User: The target is a bacterial BolA family transcriptional regulator.

Target sequence: MASKKLKQKIYDSLKSGYFSETTDLVDVSDGFDDLVHVVIVSRKFDGKLARERHNLIWSELTKQLSNEEWGHVSLSIGASPEDVKTL

Starting minibinder sequence: QSKFETFISLQSEFNELMIKKVRKKGKDSDKAFEEVKEEIEKALKENGYDPENVELVLGPNGVVINTVVSPKLFKVAPKLIKLLLQ

Folding the sequences together gives this model.
């Protein structure tokens, strides 16, 4: 499991930063080993391809966190509300 | 369990298997990662999906980072998992 402090710092960095809309959902959870998974639901992902979604998420992570901290994140899912609705 | 939660679980399993496969292929993480990434992109293309539906990056310490879009990959995710189990 990743540390609770690290997961909270990742959550705060995303939710207080670029993904700060009231309707934005940010979930930070454990991956295998000590790795971390990030799931964000936001209209900011509307119509964007994986590389663009990656850049939106990782620009924020690398700006707010040290290499050691963001190096724990192995999965990032950027979903629009439309993506969730149409599954 | 909702379809979105199922999708997340499949991507989590895919990520774990990809990291394990890269680590198992050997000492040169960059080369191992490139080989696995090419296999995944080929499988996506063969199933009619643009490789742009997944962004795969090698992070520090051999951690594979995948950023995945959306429902198009929901149907193909089990096939990608099976590929990694070979």
């Amino acid at each position: 499991m990743a540390s609770k402090k690290l997961k909270q710092k990742i959550y705060d960095s995303l939710k207080s930063g670029y993904f700060s809309e009231t309707t934005d959902l940010v979930d930070v959870s454990d991956g295998f080993d000590d790795l971390v998974h990030v799931v964000i639901v936001s209209r900011k992902f509307d119509g964007k391809l994986a590389r663009e979604r990656h850049n939106l998420i990782w620009s924020e992570l690398t700006k707010q966190l040290s290499n050691e901290e963001w190096g724990h994140v192995s999965l990032s899912i950027g979903a629009s509300p439309e993506d969730v609705k149409t599954l | 369990q909702s379809k979105f939660e199922t999708f997340i679980s499949l991507q989590s399993e895919f990520n774990e298997l990809m990291i394990k496969k890269v680590r198992k292929k050997g000492k040169d993480s960059d080369k191992a990662f490139e080989e696995v990434k090419e296999e995944i992109e080929k499988a996506l293309k063969e199933n009619g999906y643009d490789p742009e539906n997944v962004e795969l990056v090698l992070g520090p310490n051999g951690v594979v980072i995948n950023t995945v879009v959306s429902p198009k990959l929901f149907k193909v995710a089990p096939k990608l998992i099976k590929l990694l189990l070979q």

Model: All structures and binding effects here are computed rather than measured, so they may be mistaken.

User: What do N15Q, I19K and E55I do to the starting binder?

Model: They bring a large predicted loss. Binder Asn15 hydrogen-bonds to the side chain and backbone of target Ser74, which the longer Gln15 only grazes. Binder position 19 trades contact with target Phe32 for a salt bridge to Asp33, while Ile55 keeps its neighbors but cannot form the salt bridge to target Arg51. The pose also shifts, so no single mutation can be blamed.

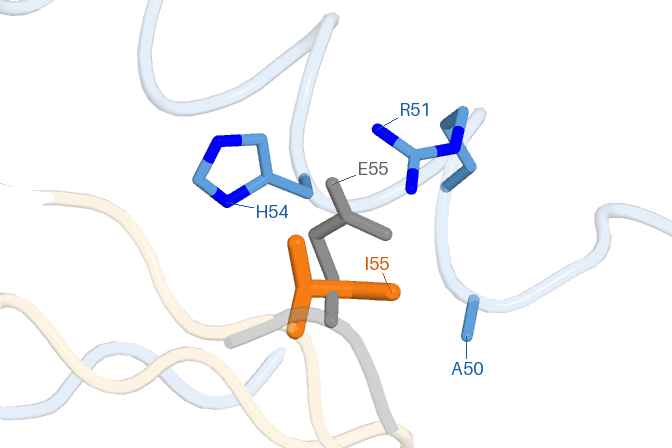
Binder mutation E55I, with the old side chain gray, the new one orange, and target Ala50, Arg51 and His54 blue. The close-ups each come from a single predicted structure, whose polar contacts are dashed; the discussion ignores those that don't recur across predictions.

User: What about E55I with F4D and E16I?

Model: This mutant comes out far behind the baseline, still the starting design, in the prediction. Binder Phe4 lies against target Val39, Val41, Ala79, Val84 and Leu87, whereas Asp4 hardly reaches that patch. A small, charged group probably suits such a nonpolar surface poorly. Binder Ile16 stays on target Phe32, and Ile55 again gives up its salt bridge.

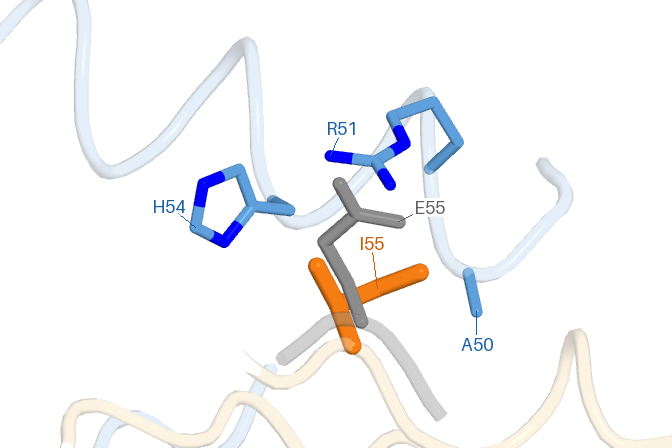
Binder mutation E55I beside target Ala50, Arg51 and His54.

User: How do E16W, I19D and I65S fare?

Model: The predicted loss is large. Binder Trp16 still meets target Phe32, but Asp19 loses that contact. Binder Ile65 rests against target Trp58 and Ser74, and the small, polar serine only skims them. Hydrogen bonds from binder Asn15 and Asn66 to target Ser74 also disappear, suggesting that the region loosens.

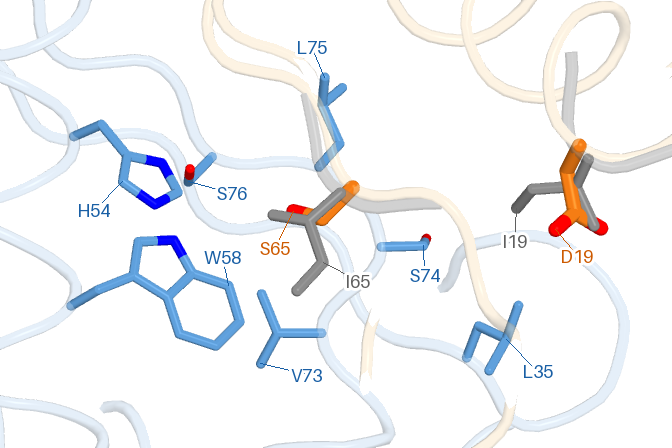
Binder mutations I65S and I19D, with target residues including Trp58, Ser74 and Ser76.

User: And I19K, P60I and P71V?

Model: They fall far behind in the prediction. In the baseline, binder Ile19 touches target Phe32, binder Pro60 meets target Trp70 and Gly71, and binder Pro71 meets target Asp83 and Leu87. The mutant cannot be placed reliably, so its contacts are unknown. Replacing prolines may remove useful backbone rigidity.

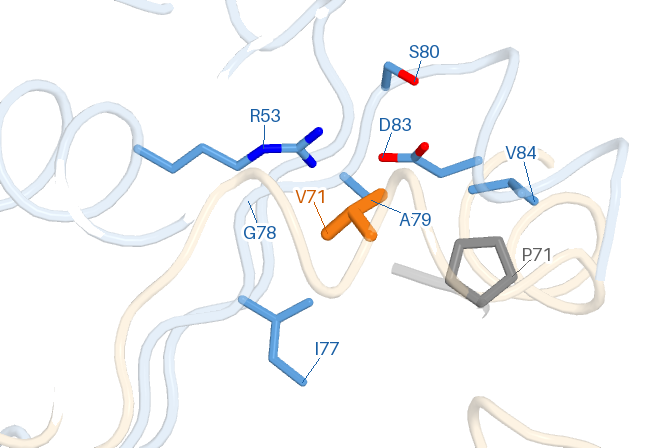
Binder mutation P71V, laid onto the baseline's pose, near target Ala79, Asp83 and Val84.

User: What happens with N15H and V69I?

Model: There is a predicted loss. Binder His15 keeps the hydrogen bond to target Ser74's backbone but not to its side chain. Binder residue 69 moves from target Ala50 and Arg53 to Ala79, Asp83 and Leu87, and the binder's second strand loses contacts with target Trp58 and Ser74. Even modest substitutions can apparently rearrange an interface.

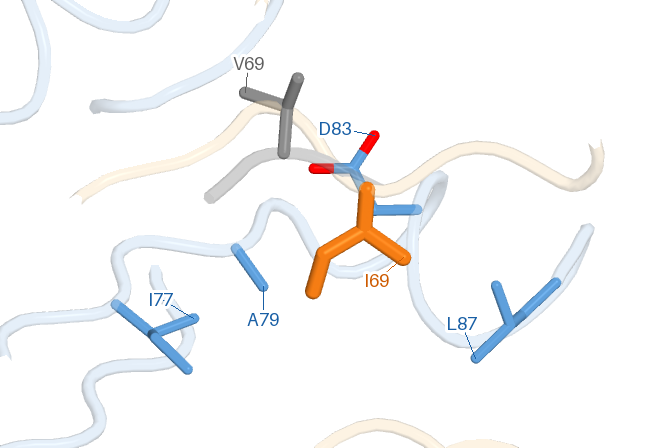
Binder mutation V69I, with the old binder laid onto the new pose, near target Ile77, Ala79, Asp83 and Leu87.

User: How about S12W, I65S and V68Y?

Model: That combination comes out far behind in the prediction. Binder Trp12 retains a hydrogen bond to target His37 and adds contact with Leu75, while binder position 68 remains marginal. The clearest cost is at binder position 65, where serine again gives up close contact with target Trp58, though this mutation is not tested alone.

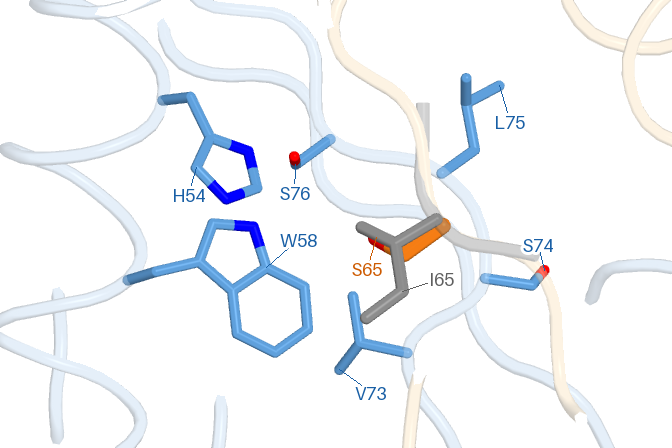
Binder mutation I65S among target His54, Trp58 and Val73 through Ser76.

User: What do N53Q and V69K give?

Model: They give a predicted loss. Binder residue 53 only brushes target Ala50 in either form. Binder Lys69 keeps target Ala50 but exchanges Arg53 for Leu49. Placing a positive charge near that arginine may be unfavorable.

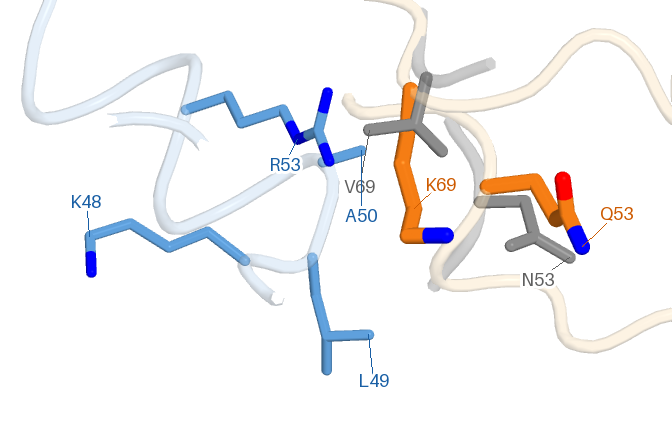
Binder mutations V69K and N53Q near target Lys48, Leu49, Ala50 and Arg53.

User: And N15Y, V63Q and T67N?

Model: The prediction shows a large loss. In the baseline, binder Asn15 hydrogen-bonds to target Ser74, binder Val63 lies against target Leu35 and Ser74, and binder Thr67 hydrogen-bonds to target His54 and Ser76. The new side chains may not fit this network, but the mutant's placement is too uncertain to tell.

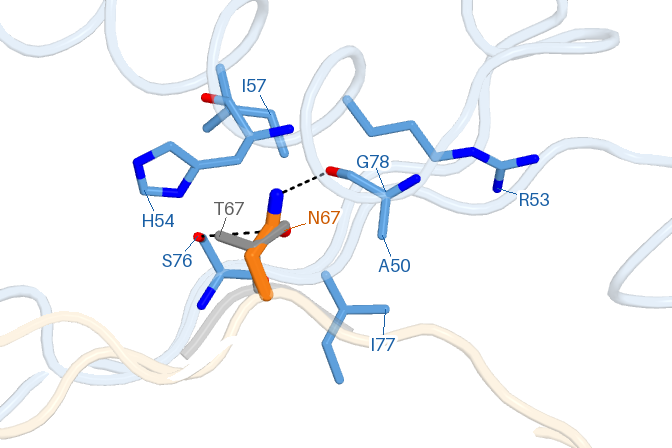
Binder mutation T67N with target residues including Arg53, His54 and Ser76.

User: What is the effect of K3E, S12A and N15R?

Model: This mutant lands far behind in the prediction. It has no dependable binding arrangement, leaving only the old contacts as clues. Alanine lacks the hydroxyl that binder Ser12 offers target His37, and arginine is much longer than binder Asn15 at target Ser74. K3E reverses a charge beside target Leu87.

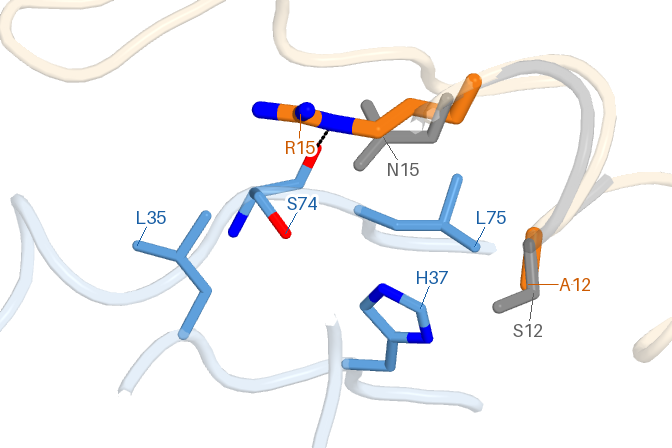
Binder mutations N15R and S12A near target Leu35, His37, Ser74 and Leu75.

User: What about R23I and E52G?

Model: The pair brings a predicted loss, which the contacts do little to explain. Binder residue 23 loses only a faint touch on target Phe32 and Asp33, and binder Gly52 keeps the backbone hydrogen bond to target Ala50. Glycine might make the loop too flexible.

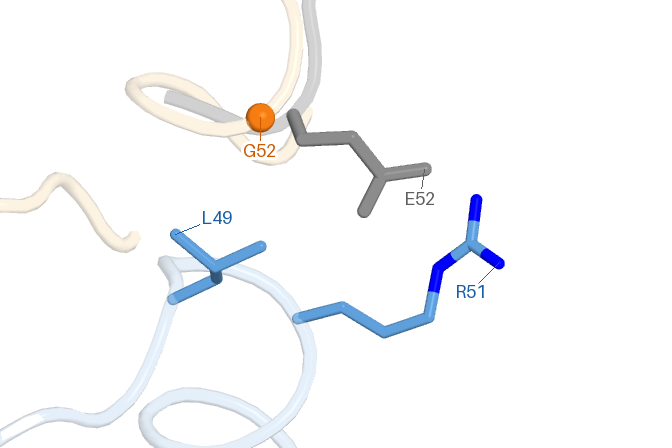
Binder mutation E52G beside target Leu49 and Arg51.

User: How do E55I, V57E and N61K do?

Model: They come out ahead in the prediction, and all three enter the baseline. Binder Ile55 stays against target Ala50, Arg51 and His54, while binder Glu57 takes over the salt bridge to Arg51 and hydrogen-bonds to His54. That handover may explain why E55I is tolerated here.

Binder Lys61, replacing an asparagine with no lasting contact, forms a salt bridge to target Asp34 and lies against Leu35 and His72. Binder Arg23 also pairs with target Asp33. The credit belongs to the combination.

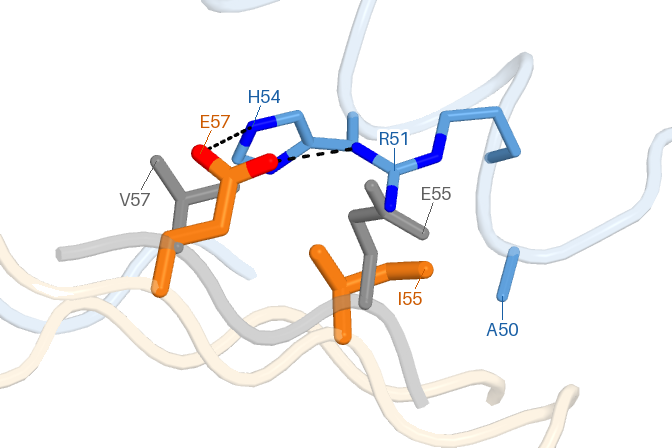
Binder mutations E55I and V57E facing target Ala50, Arg51 and His54.

User: From that baseline, what do F4Y and Q11M do?

Model: They yield a predicted gain, and both are carried forward. Binder Tyr4 keeps only target Val84 from the phenylalanine's patch, and binder Met11 keeps target Ile77 but not Leu75, so local contacts do not explain the result. Methionine may suit the nonpolar Ile77 better than glutamine does. Elsewhere, binder Asn15, Asn53 and Lys61 gain contacts with target Leu75, Ala50 and Gly71, respectively.

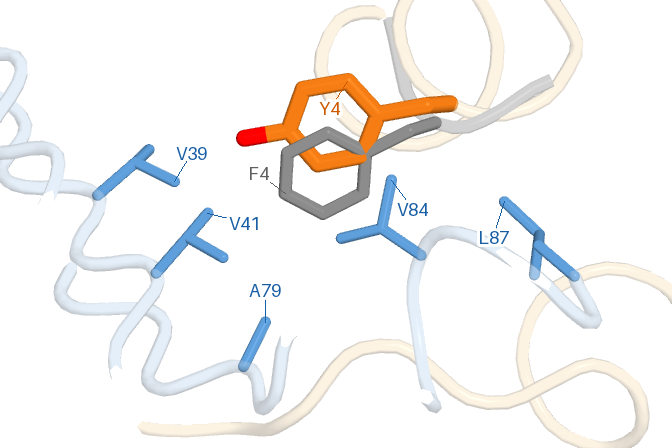
Binder mutation F4Y with target Val39, Val41, Ala79, Val84 and Leu87.

User: And E57N, K61V and P71V?

Model: The prediction puts them behind the new baseline. Neutral Asn57 on the binder loses the salt bridge to target Arg51. Binder Val61 reaches target Leu35 but no longer Gly71 or His72, while binder Val71 keeps target Leu87. Lost charge pairing and shorter reach are both plausible causes.

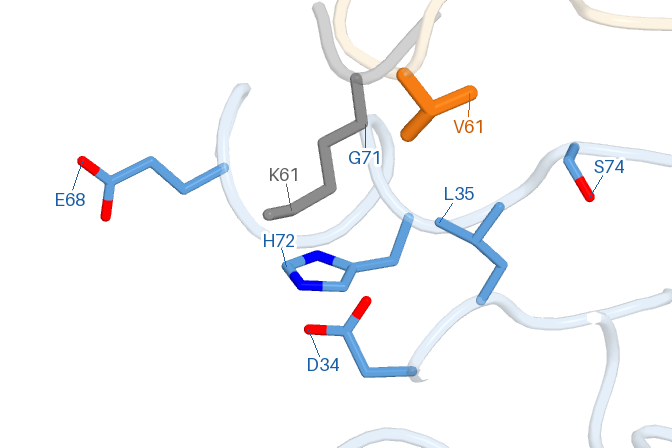
Binder mutation K61V near target residues including Leu35, Gly71 and His72.

User: What happens with Y4L and K61N?

Model: A predicted loss follows. Binder Leu4 touches target Val84 as tyrosine does. Binder Asn61 keeps target Leu35 and hydrogen-bonds to the backbone of Gly71, but loses His72. The salt bridge from binder Arg23 to target Asp33 also goes. Lysine may be the better match for this acidic neighborhood, although Y4L could contribute.

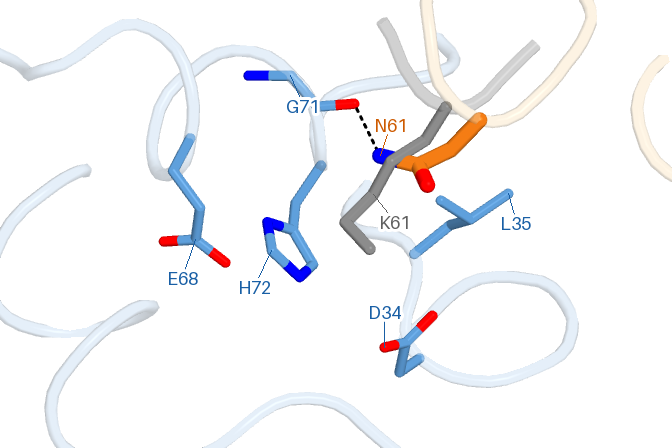
Binder mutation K61N with target Asp34, Leu35, Glu68, Gly71 and His72.

User: How about K3E, Y49V and V68E?

Model: The prediction is about level, so the baseline stays. Binder Glu3 still touches target Leu87, and binder position 49 has no persistent contact either way. Binder Glu68 replaces valine's contacts with target Ala50 and Arg53 with a salt bridge to Arg53, and binder Glu52 pairs with target Arg51. Other lost contacts at Ala50 may offset these additions.

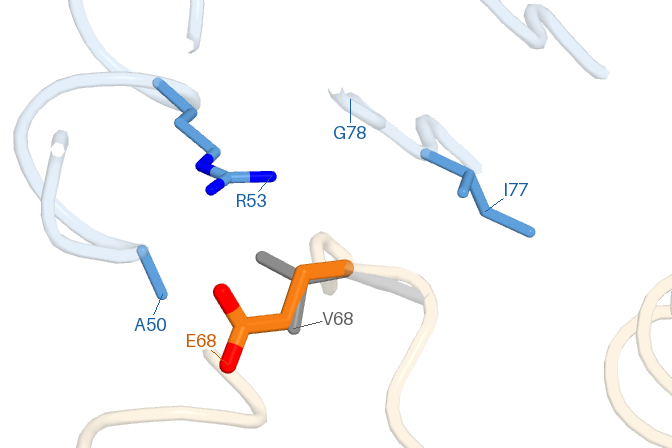
Binder mutation V68E near target Ala50, Arg53, Ile77 and Gly78.

User: What do K3M, K20E and I55A give?

Model: Predicted binding is essentially unchanged, and none is kept. Binder Met3 only grazes target Leu87, binder Glu20 stays on target Phe32, and binder Ala55 retains just a light touch on target His54. Either the bulk of Ile55 matters little, or new contacts compensate, such as a salt bridge from binder Lys61 to target Glu68.

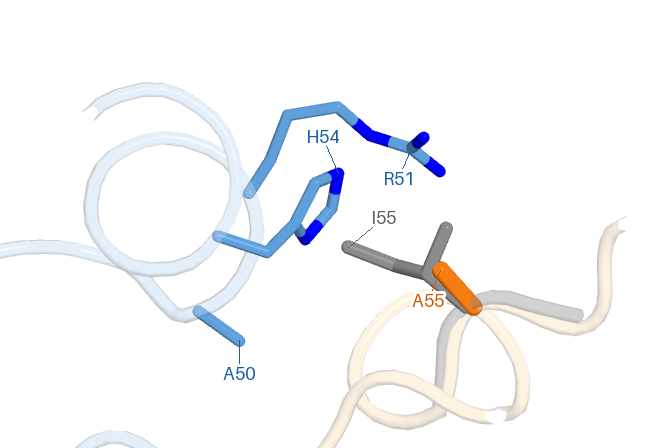
Binder mutation I55A beside target Ala50, Arg51 and His54.

User: And F7A with V64L?

Model: This mutant comes out behind in the prediction. Binder Ala7 loses the ring's contact with target Leu87. Binder Leu64 keeps target Trp58 and Ser74 and adds His54, but binder Asn66 loses its hydrogen bond to Trp58. The missing ring or crowding along the strand could be responsible.

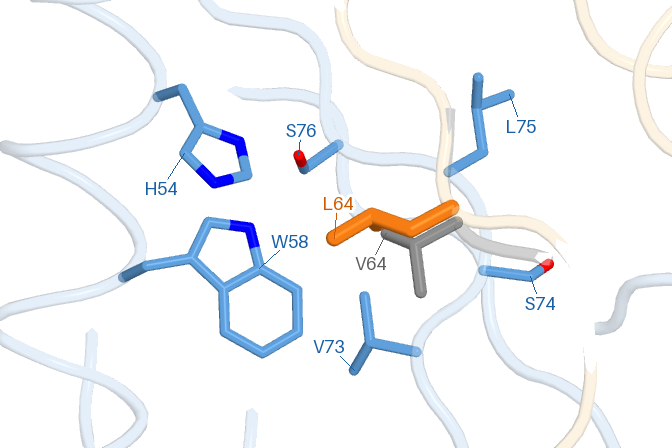
Binder mutation V64L among target His54, Trp58 and Val73 through Ser76.

User: What about K20V, K61I and N66T?

Model: The result is a predicted loss. Binder Val20 stays on target Phe32, while binder Ile61 exchanges target Leu35 for Glu68. Binder Asn66 hydrogen-bonds to target Trp58 and Ser76, whereas Thr66 bonds backbone to backbone with target Ser74 and Ser76, suggesting that the strand slips. Binder Arg23 also loses its salt bridge to target Asp33.

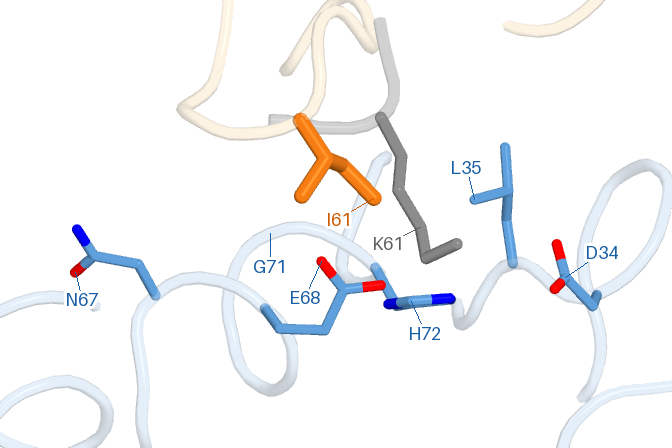
Binder mutation K61I near target residues including Leu35, Glu68, Gly71 and His72.

User: Which design is best overall?

Model: The one carrying F4Y, Q11M, E55I, V57E and N61K comes out far ahead of the start in the prediction, with a confidently modelled interface.

Final sequence: QSKYETFISLMSEFNELMIKKVRKKGKDSDKAFEEVKEEIEKALKENGYDPENVILELGPKGVVINTVVSPKLFKVAPKLIKLLLQ

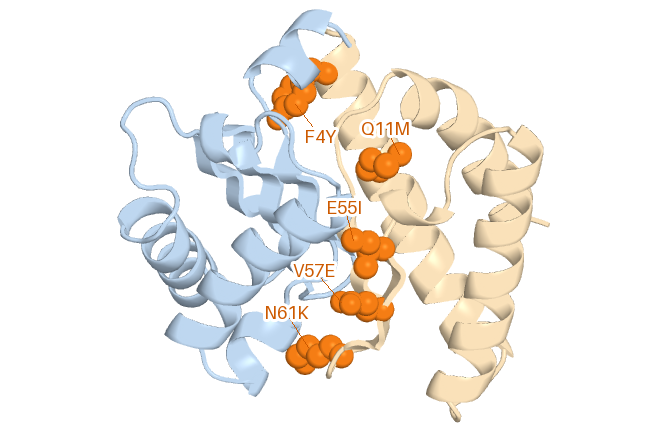
The whole final complex, with the target pale blue, the binder pale orange and side chains that differ from the start as orange spheres.

User: What does this target want from a binder?

Model: The predictions favor a strand paired with target Ser74, Ser76 and Gly78. The backbones of binder Ile65 and Thr67 provide this in the final design, a shift from the starting pairing through Asn66. Alongside them, binder Val64 rests against target Trp58, and binder Asn66 hydrogen-bonds to it.

On the binder's first helix, they favor aromatic or nonpolar side chains at positions 4, 7, 8, 11 and 19, facing target Val84, Leu87, Val39, Ile77 and Phe32, respectively. Small hydrogen-bonding residues, binder Ser12 and Asn15, suit target His37 and Ser74. Around the edges, the favored design has an acid at binder position 57 for target Arg51, arginine at 23 for target Asp33, and a long lysine at 61 reaching target Leu35, Gly71 and His72.

Binder positions 3 and 55 appear more tolerant, at least with Glu57 present. The predictions argue against aspartate at binder positions 4 or 19, alanine at 7, serine at 65, and replacing Asn15, Lys61 or the interface prolines. Each of these is tested only alongside other mutations, so its individual cost remains an inference.